Client: An isoleucine in the target's N-terminal loop stands out, with several binder side chains gathered around it. The target is a DUF982 domain-containing protein from Mesorhizobium: MSELILPTPMRIKPHGSDTIRDVATLRDASEILIDWPQAKRGPFYQAAREKIEAALETQTGAAEAQEAFAALCSHAGVLVR

The binder is a nanobody that starts as: DVQLVESGGGLVQPGGSLRLSCAASGFTLGNRPSGWFRQAPGKEREFIGSISNNGDTTFYAVSEKGRFTISRDNSKNTLYLQMNSLRPEDTAVYYCAAVDKPRGRPSRAYWGQGTLVTVSS

Computed backbone of the complex, before any changes:
């Protein structure tokens, strides 16, 4: 599976973590979602998961998937400047 | 030990062309995603484009509209950016980046120090 650097690599501070993580590829974003708290898996989480999974499978739509992931992270308050 | 070093920047006239190189040491660019970014004074870093880990896919920012081409020569462990039809607004420090993805560990992004491109009469 090919992997690309995303247009806007992000840094996030996951829930309950003191550690900041780089999110530079869709696989990075997928790994963050795997550990996403079950209690916080609302519509933003579902949209991000669906778009990331589709983009990883089809090798298309990386920008849209990144937008959905960024929206999730912004909504959850985990984005680091 | 990992190092990315950009070169090829300089002063060029509007309408000109320039080819930037990014030489990697301490790790192999092949099988790793890599790409180019730039930052103009007073602006946020801007994505130019990327090439996939296996090299079969390239993705460019819409704003570049075919003026810029990314390529990679794995035998020289070097990433390239060909820039054509340069304009004053292309003036920026240009950075290459690559991502190391060890199994079972978080990815690590590496950045070069940058090379200055000035487009001016």
């Amino acid at each position: 599976m090919s992997e690309l650097i995303l247009p806007t690599p992000m840094r996030i501070k996951p829930h309950g973590s003191d550690t900041i993580r780089d999110v530079a590829t869709l696989r990075d974003a997928s790994e963050i979602l795997i550990d996403w708290p079950q209690a916080k898996r609302g519509p933003f989480y579902q949209a991000a998961r669906e778009k990331i999974e589709a983009a990883l499978e089809t090798q298309t739509g990386a920008a849209e998937a990144q937008e959905a992931f960024a929206a999730l992270c912004s909504h959850a308050g985990v984005l680091v400047r | 030990d990992v190092q990315l070093v950009e070169s090829g920047g300089g002063l060029v006239q509007p309408g000109g062309s320039l080819r930037l190189s990014c030489a990697a040491s301490g790790f192999t660019l092949g099988n790793r995603p890599s790409g180019w970014f730039r930052q103009a004074p007073g602006k946020e870093r801007e994505f130019i484009g990327s090439i996939s880990n296996n090299g079969d896919t390239t993705f460019y920012a819409v704003s570049e509209k075919g003026r810029f081409t990314i390529s990679r020569d794995n035998s020289k462990n070097t990433l390239y950016l060909q820039m054509n039809s340069l304009r004053p607004e292309d003036t920026a420090v240009y950075y290459c980046a690559a991502v190391d993805k060890p199994r079972g560990r978080p990815s690590r992004a590496y950045w070069g120090q940058g090379t200055l491109v000035t487009v001016s009469s």

Consultant: That is target I5, met by binder F37, S50 and V99, numbering sequentially along each chain rather than by an antibody scheme. All the structures and binding outcomes here come from computation, not measurement.

Client: The first mutant is G35->W, in CDR1. What happens?

Consultant: It is predicted to bind far more weakly. Binder G35 only grazes target I5, and with tryptophan there is no reliable placement of the nanobody. The large ring probably lacks room beside that isoleucine. The starting design remains the parent sequence.

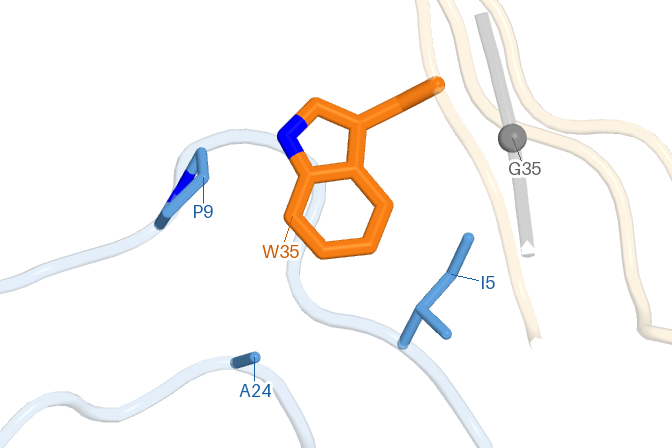
G35->W beside target I5, P9 and A24, with the old side chain gray, the new one orange and target residues blue. In every panel, a dashed line is a polar contact in that particular model; the description keeps to bonds found in a majority of the models.

Client: What about T57->I, in CDR2?

Consultant: Predicted binding is about the same. Threonine skims target S2 and L4, whereas isoleucine rests against L4, and binder N54 gains a hydrogen bond to target S2. These additions bring no clear benefit, so the substitution is not kept.

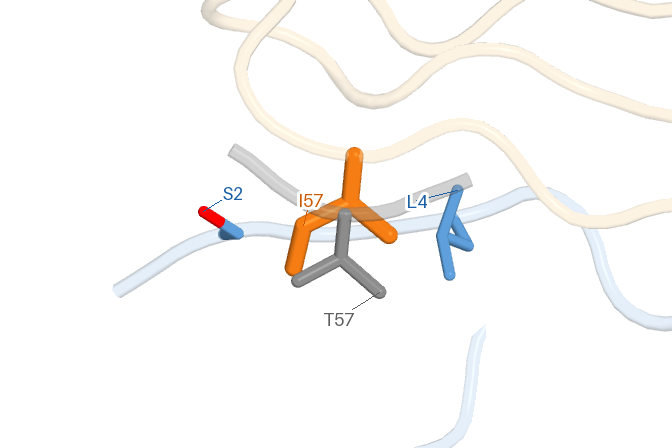
T57->I with target S2 and L4.

Client: And S34->T, in CDR1?

Consultant: It scores level with the parent sequence, which stays. Either side chain only brushes target I5, so the added methyl seems to have little to do. New hydrogen bonds run from binder S52 to target S2 and from binder N53 to the backbone of target M1, without shifting the outcome.

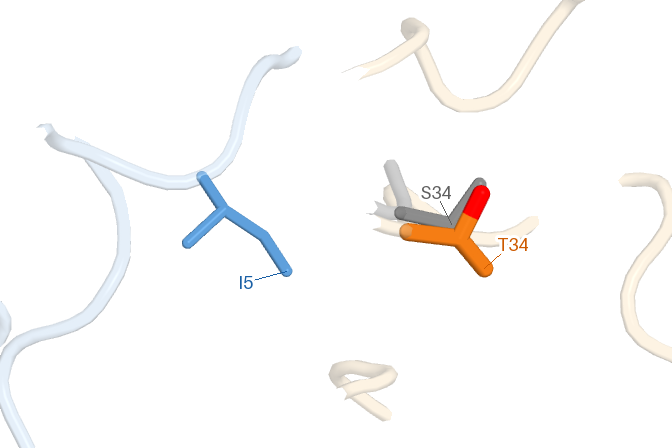
S34->T next to target I5.

Client: How does A109->Y, in CDR3, fare?

Consultant: The modelled interaction gets much stronger. Alanine hardly reaches target D22, but tyrosine lies against target P9, D22 and A24. Aromatic rings pair well with proline rings and methyl groups, so it plausibly covers a surface that alanine leaves open. This mutant becomes the parent sequence.

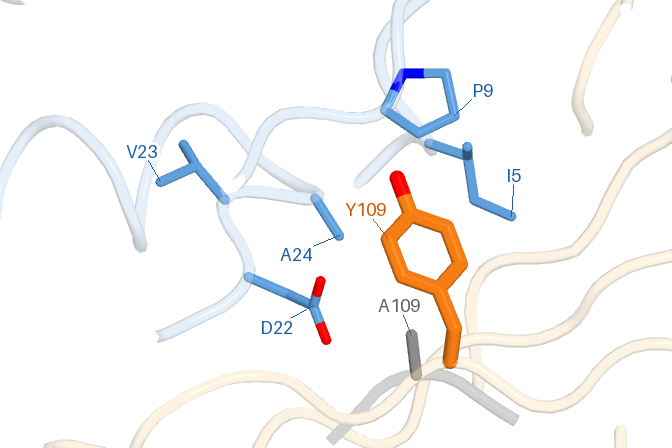
A109->Y among target I5, P9, D22, V23 and A24.

Client: Suppose N53->D and D56->N in CDR2 come with K101->D in CDR3.

Consultant: That is predicted to weaken binding greatly, and no dependable pose emerges. In the parent sequence, binder N53 hydrogen-bonds to the backbone of target E3, binder D56 grazes target S2, and binder K101 forms salt bridges with target D28 and E31. Both new aspartates would face acidic residues, so repulsion is a reasonable guess, though no single substitution can be blamed. None is kept.

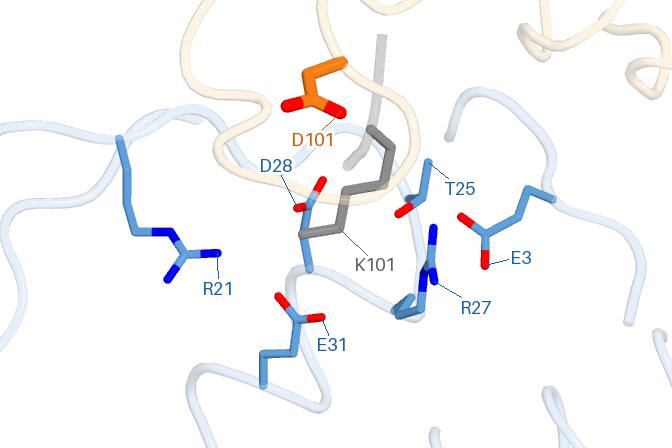
K101->D, with the mutant laid onto the earlier pose, near target E3, R21, T25, R27, D28 and E31.

Client: What of N53->S, together with P106->N and S107->A in CDR3?

Consultant: This mutant scores below the parent sequence and is dropped. Serine at 53 loses the hold on target E3, and alanine at 107 loses the hydrogen bonds to target D28. Binder P33, S52 and F59 also come away from target L4. Asparagine at 106 keeps proline's contact with target R21 and adds a hydrogen bond, apparently too little to compensate.

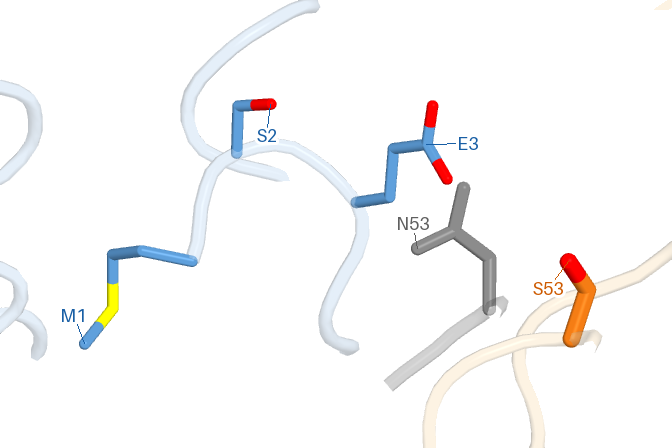
N53->S with target M1, S2 and E3.

Client: And S107->T alone?

Consultant: It is predicted to bind worse, so serine stays. Binder S107 hydrogen-bonds to target D28 through both its side chain and its backbone. Threonine keeps the side-chain bond and presses against D28, but the backbone bond goes. Its extra methyl may be awkward in such a close polar fit.

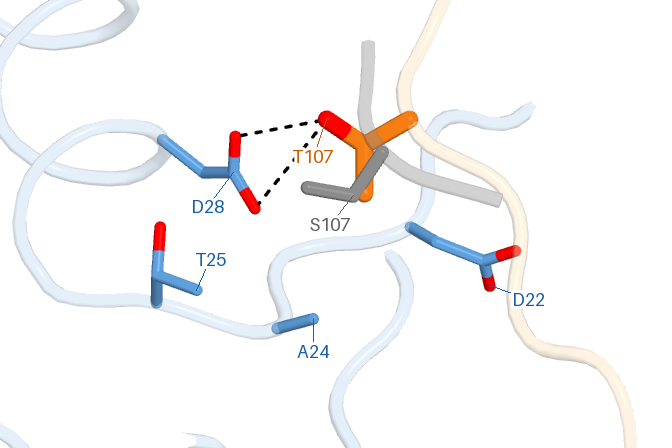
S107->T near target D22, A24, T25 and D28.

Client: What do G35->A, S52->K in CDR2, and Y109->D do together?

Consultant: The modelled interaction gets far weaker, and the nanobody sits differently. Position 35 loses its faint touch on target I5, position 52 trades target L4 for a hydrogen bond to target T8, and position 109 moves from target P9, D22 and A24 to L4 and I5. Replacing a ring with an acid beside D22 could drive this, but the lysine may contribute. The parent sequence is unchanged.

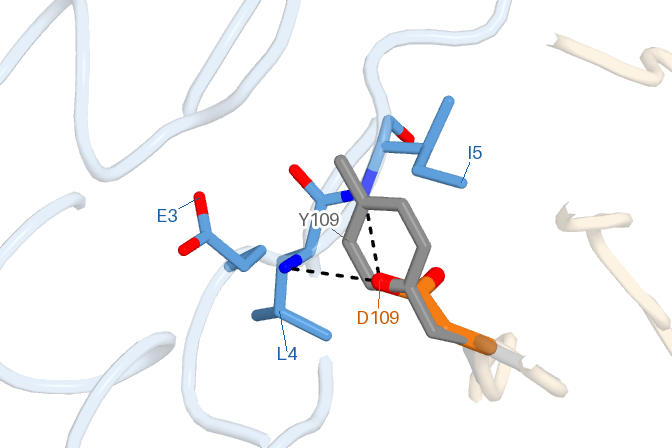
Y109->D, with the old binder laid onto the new pose, near target E3, L4 and I5.

Client: How about G35->A with F59->M, in CDR2?

Consultant: The pair is predicted to bind more tightly, and both join the parent sequence. Alanine settles against target I5, which glycine scarcely reaches, suggesting room for a methyl where tryptophan is too big. Flexible methionine keeps phenylalanine's contacts with target L4 and P7 and extends to A62. Both add nonpolar contact, and their contributions cannot be separated.

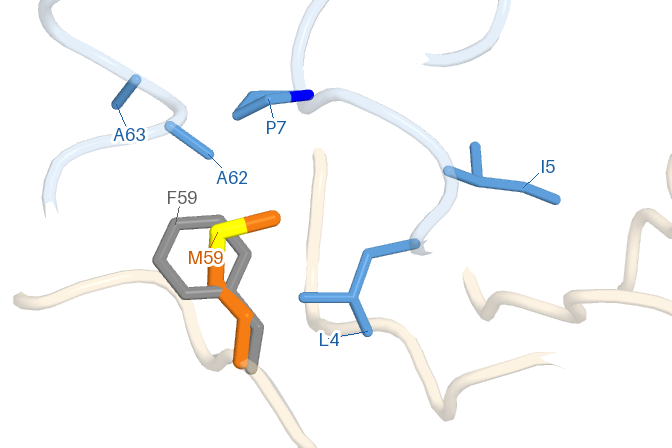
F59->M among target L4, I5, P7, A62 and A63.

Client: Next come N53->D, M59->F and Y109->A.

Consultant: They are predicted to bind far worse and are discarded. Aspartate at 53 preserves the bonds to the backbone of target E3 but puts two negative charges close together. Phenylalanine at 59 gives up target A62. Alanine at 109 touches and hydrogen-bonds to target D22, yet leaves P9 and A24. Binder T57, V99 and W111 lose target L4, A24 and P9 respectively, although binder F47 gains target L6. Given its earlier effect alone, the tyrosine probably accounts for much of the loss.

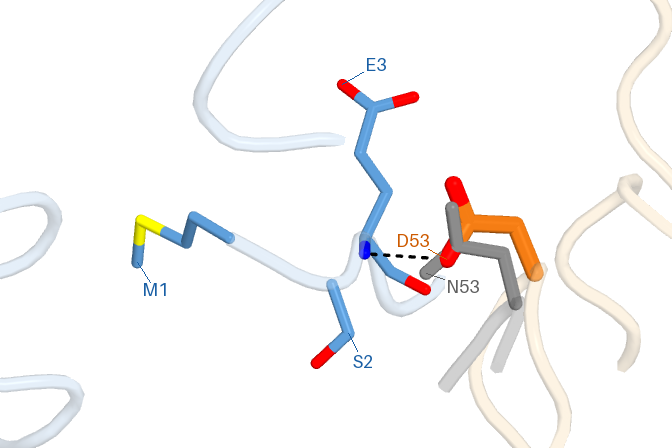
N53->D beside target M1, S2 and E3.

Client: What about N54->K in CDR2, with K101->S and Y109->A?

Consultant: That mutant scores far below the parent sequence, which stands. Position 54 goes from brushing target S2 to resting on M1. Serine at 101 exchanges the salt bridges for a hydrogen bond to target R27, and alanine at 109 has no lasting contact. Binder T57 and V99 again lose target L4 and A24. The missing ring is a likely cause, though not an isolated one.

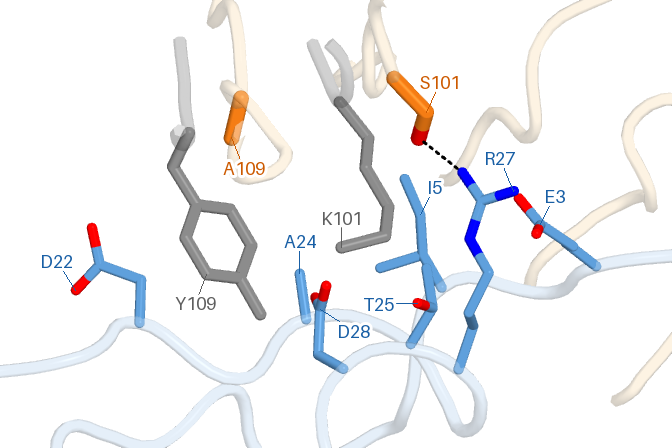
Y109->A and K101->S with target E3, I5, D22, A24, T25, R27 and D28.

Client: And N54->P with Y109->K?

Consultant: These are predicted to weaken binding sharply, so neither is kept. Proline makes closer contact with target S2, but lysine retains only target P9 from the tyrosine's patch and forms no salt bridge with D22. Binder M59, V99 and W111 lose target A62, A24 and P9 respectively. A slender charged chain seems a poor replacement for a broad ring, and proline may also strain CDR2.

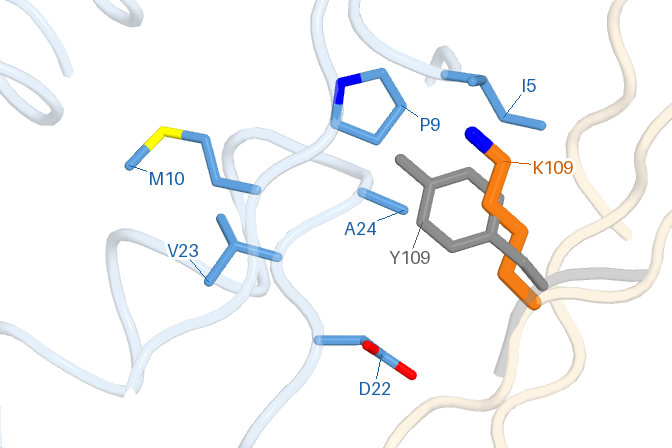
Y109->K among target I5, P9, M10, D22, V23 and A24.

Client: What does S107->T do in the present parent sequence?

Consultant: The modelled interaction gets weaker here too. The hydrogen bond to target D28 disappears, and threonine instead lies against target D22, with a backbone hydrogen bond. Binder M59 gains target L26 and Q59, and binder Y60 pairs backbones with that glutamine. However, binder P33 leaves target L4, and binder F37 leaves target I5 and P9. The branched side chain appears to disturb the wider fit, and serine stays.

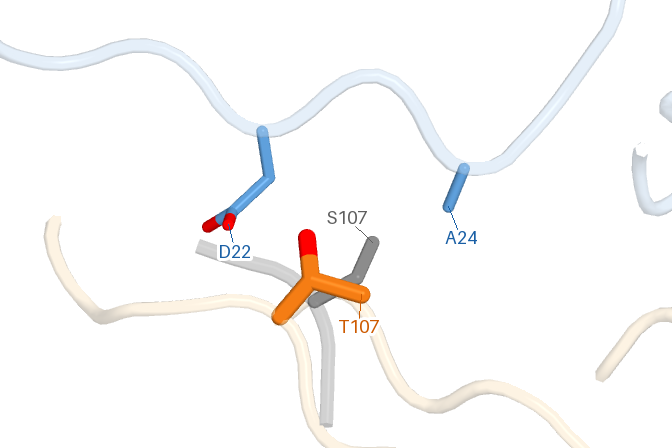
S107->T, with the old binder laid onto the new pose, near target D22 and A24.

Client: How does K101->F turn out?

Consultant: Predicted binding is essentially unchanged, and lysine stays. It bridges to target D28 and E31 but sits near the positive target R21. Phenylalanine instead leans on target E3 and R27, with a backbone hydrogen bond to R27, while binder T57 loses target L4. Gains and losses may cancel, so those salt bridges look replaceable.

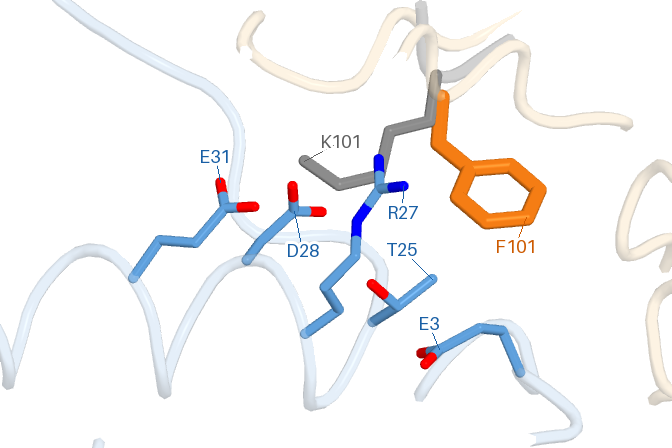
K101->F with target E3, T25, R27, D28 and E31.

Client: What happens with I51->V in CDR2, T57->I and P106->Y?

Consultant: Together they are predicted to strengthen binding, and all enter the parent sequence. Position 51 stays marginal to target E3 and L4. Isoleucine at 57 extends threonine's contact with target L4 to S2 and Q59, tyrosine replaces proline against target R21, and binder N54 gains a hydrogen bond to target S2. An aromatic ring can suit arginine's flat, charged end, but the credit is uncertain, especially as T57->I alone makes no clear difference in the starting design.

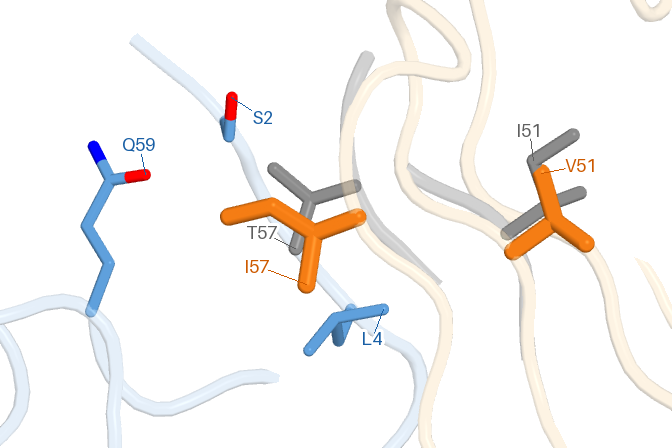
T57->I and I51->V near target S2, L4 and Q59.

Client: And N53->D, Y106->P and Y109->I?

Consultant: This mutant is predicted to bind much more weakly and is set aside. Aspartate at 53 keeps asparagine's contacts with target S2 and E3, while proline at 106 hardly meets target R21. Isoleucine at 109 still touches target P9, D22 and A24, adding a backbone hydrogen bond to D22. Binder P33 gains target E3, but binder I57, M59 and V99 lose target Q59, A62 and A24 respectively. The contacts only partly explain so large a drop.

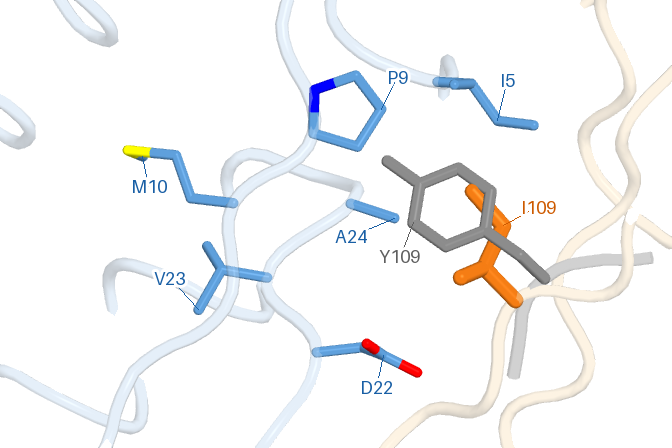
Y109->I among target I5, P9, M10, D22, V23 and A24.

Client: Which design comes out best overall?

Consultant: The one carrying G35->A, I51->V, T57->I, F59->M, P106->Y and A109->Y. It is predicted to bind far better than the start, with a confidently modelled interface: DVQLVESGGGLVQPGGSLRLSCAASGFTLGNRPSAWFRQAPGKEREFIGSVSNNGDITMYAVSEKGRFTISRDNSKNTLYLQMNSLRPEDTAVYYCAAVDKPRGRYSRYYWGQGTLVTVSS

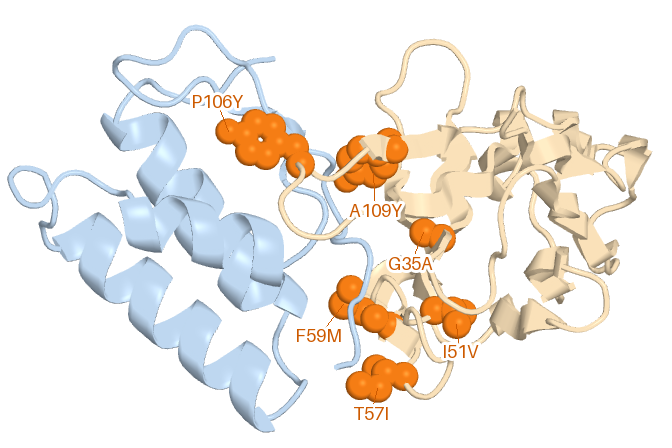
The whole final complex, with the target pale blue, the binder pale orange and side chains that differ from the start as orange spheres.

Client: So what does this target want from a binder?

Consultant: The predictions most clearly favor tyrosine at binder position 109, covering target P9, D22 and A24 with binder V99 and W111 alongside. They also favor a nonpolar cradle for the target's N-terminal loop: small A35 and aromatic F37 against target I5, and F47 and flexible M59 against target P7. Binder S50 and N53 hydrogen-bond to that loop's backbone, and a small, unbranched serine at 107 suits target D28. Binder V51, I57 and Y106 are favored as a group, while position 101 accepts lysine or phenylalanine.

The predictions disfavor tryptophan at 35, threonine at 107 and every mutant that gives up Y109. New acids facing target E3, D22, D28 or E31 also look best avoided, although that evidence comes only from combined substitutions.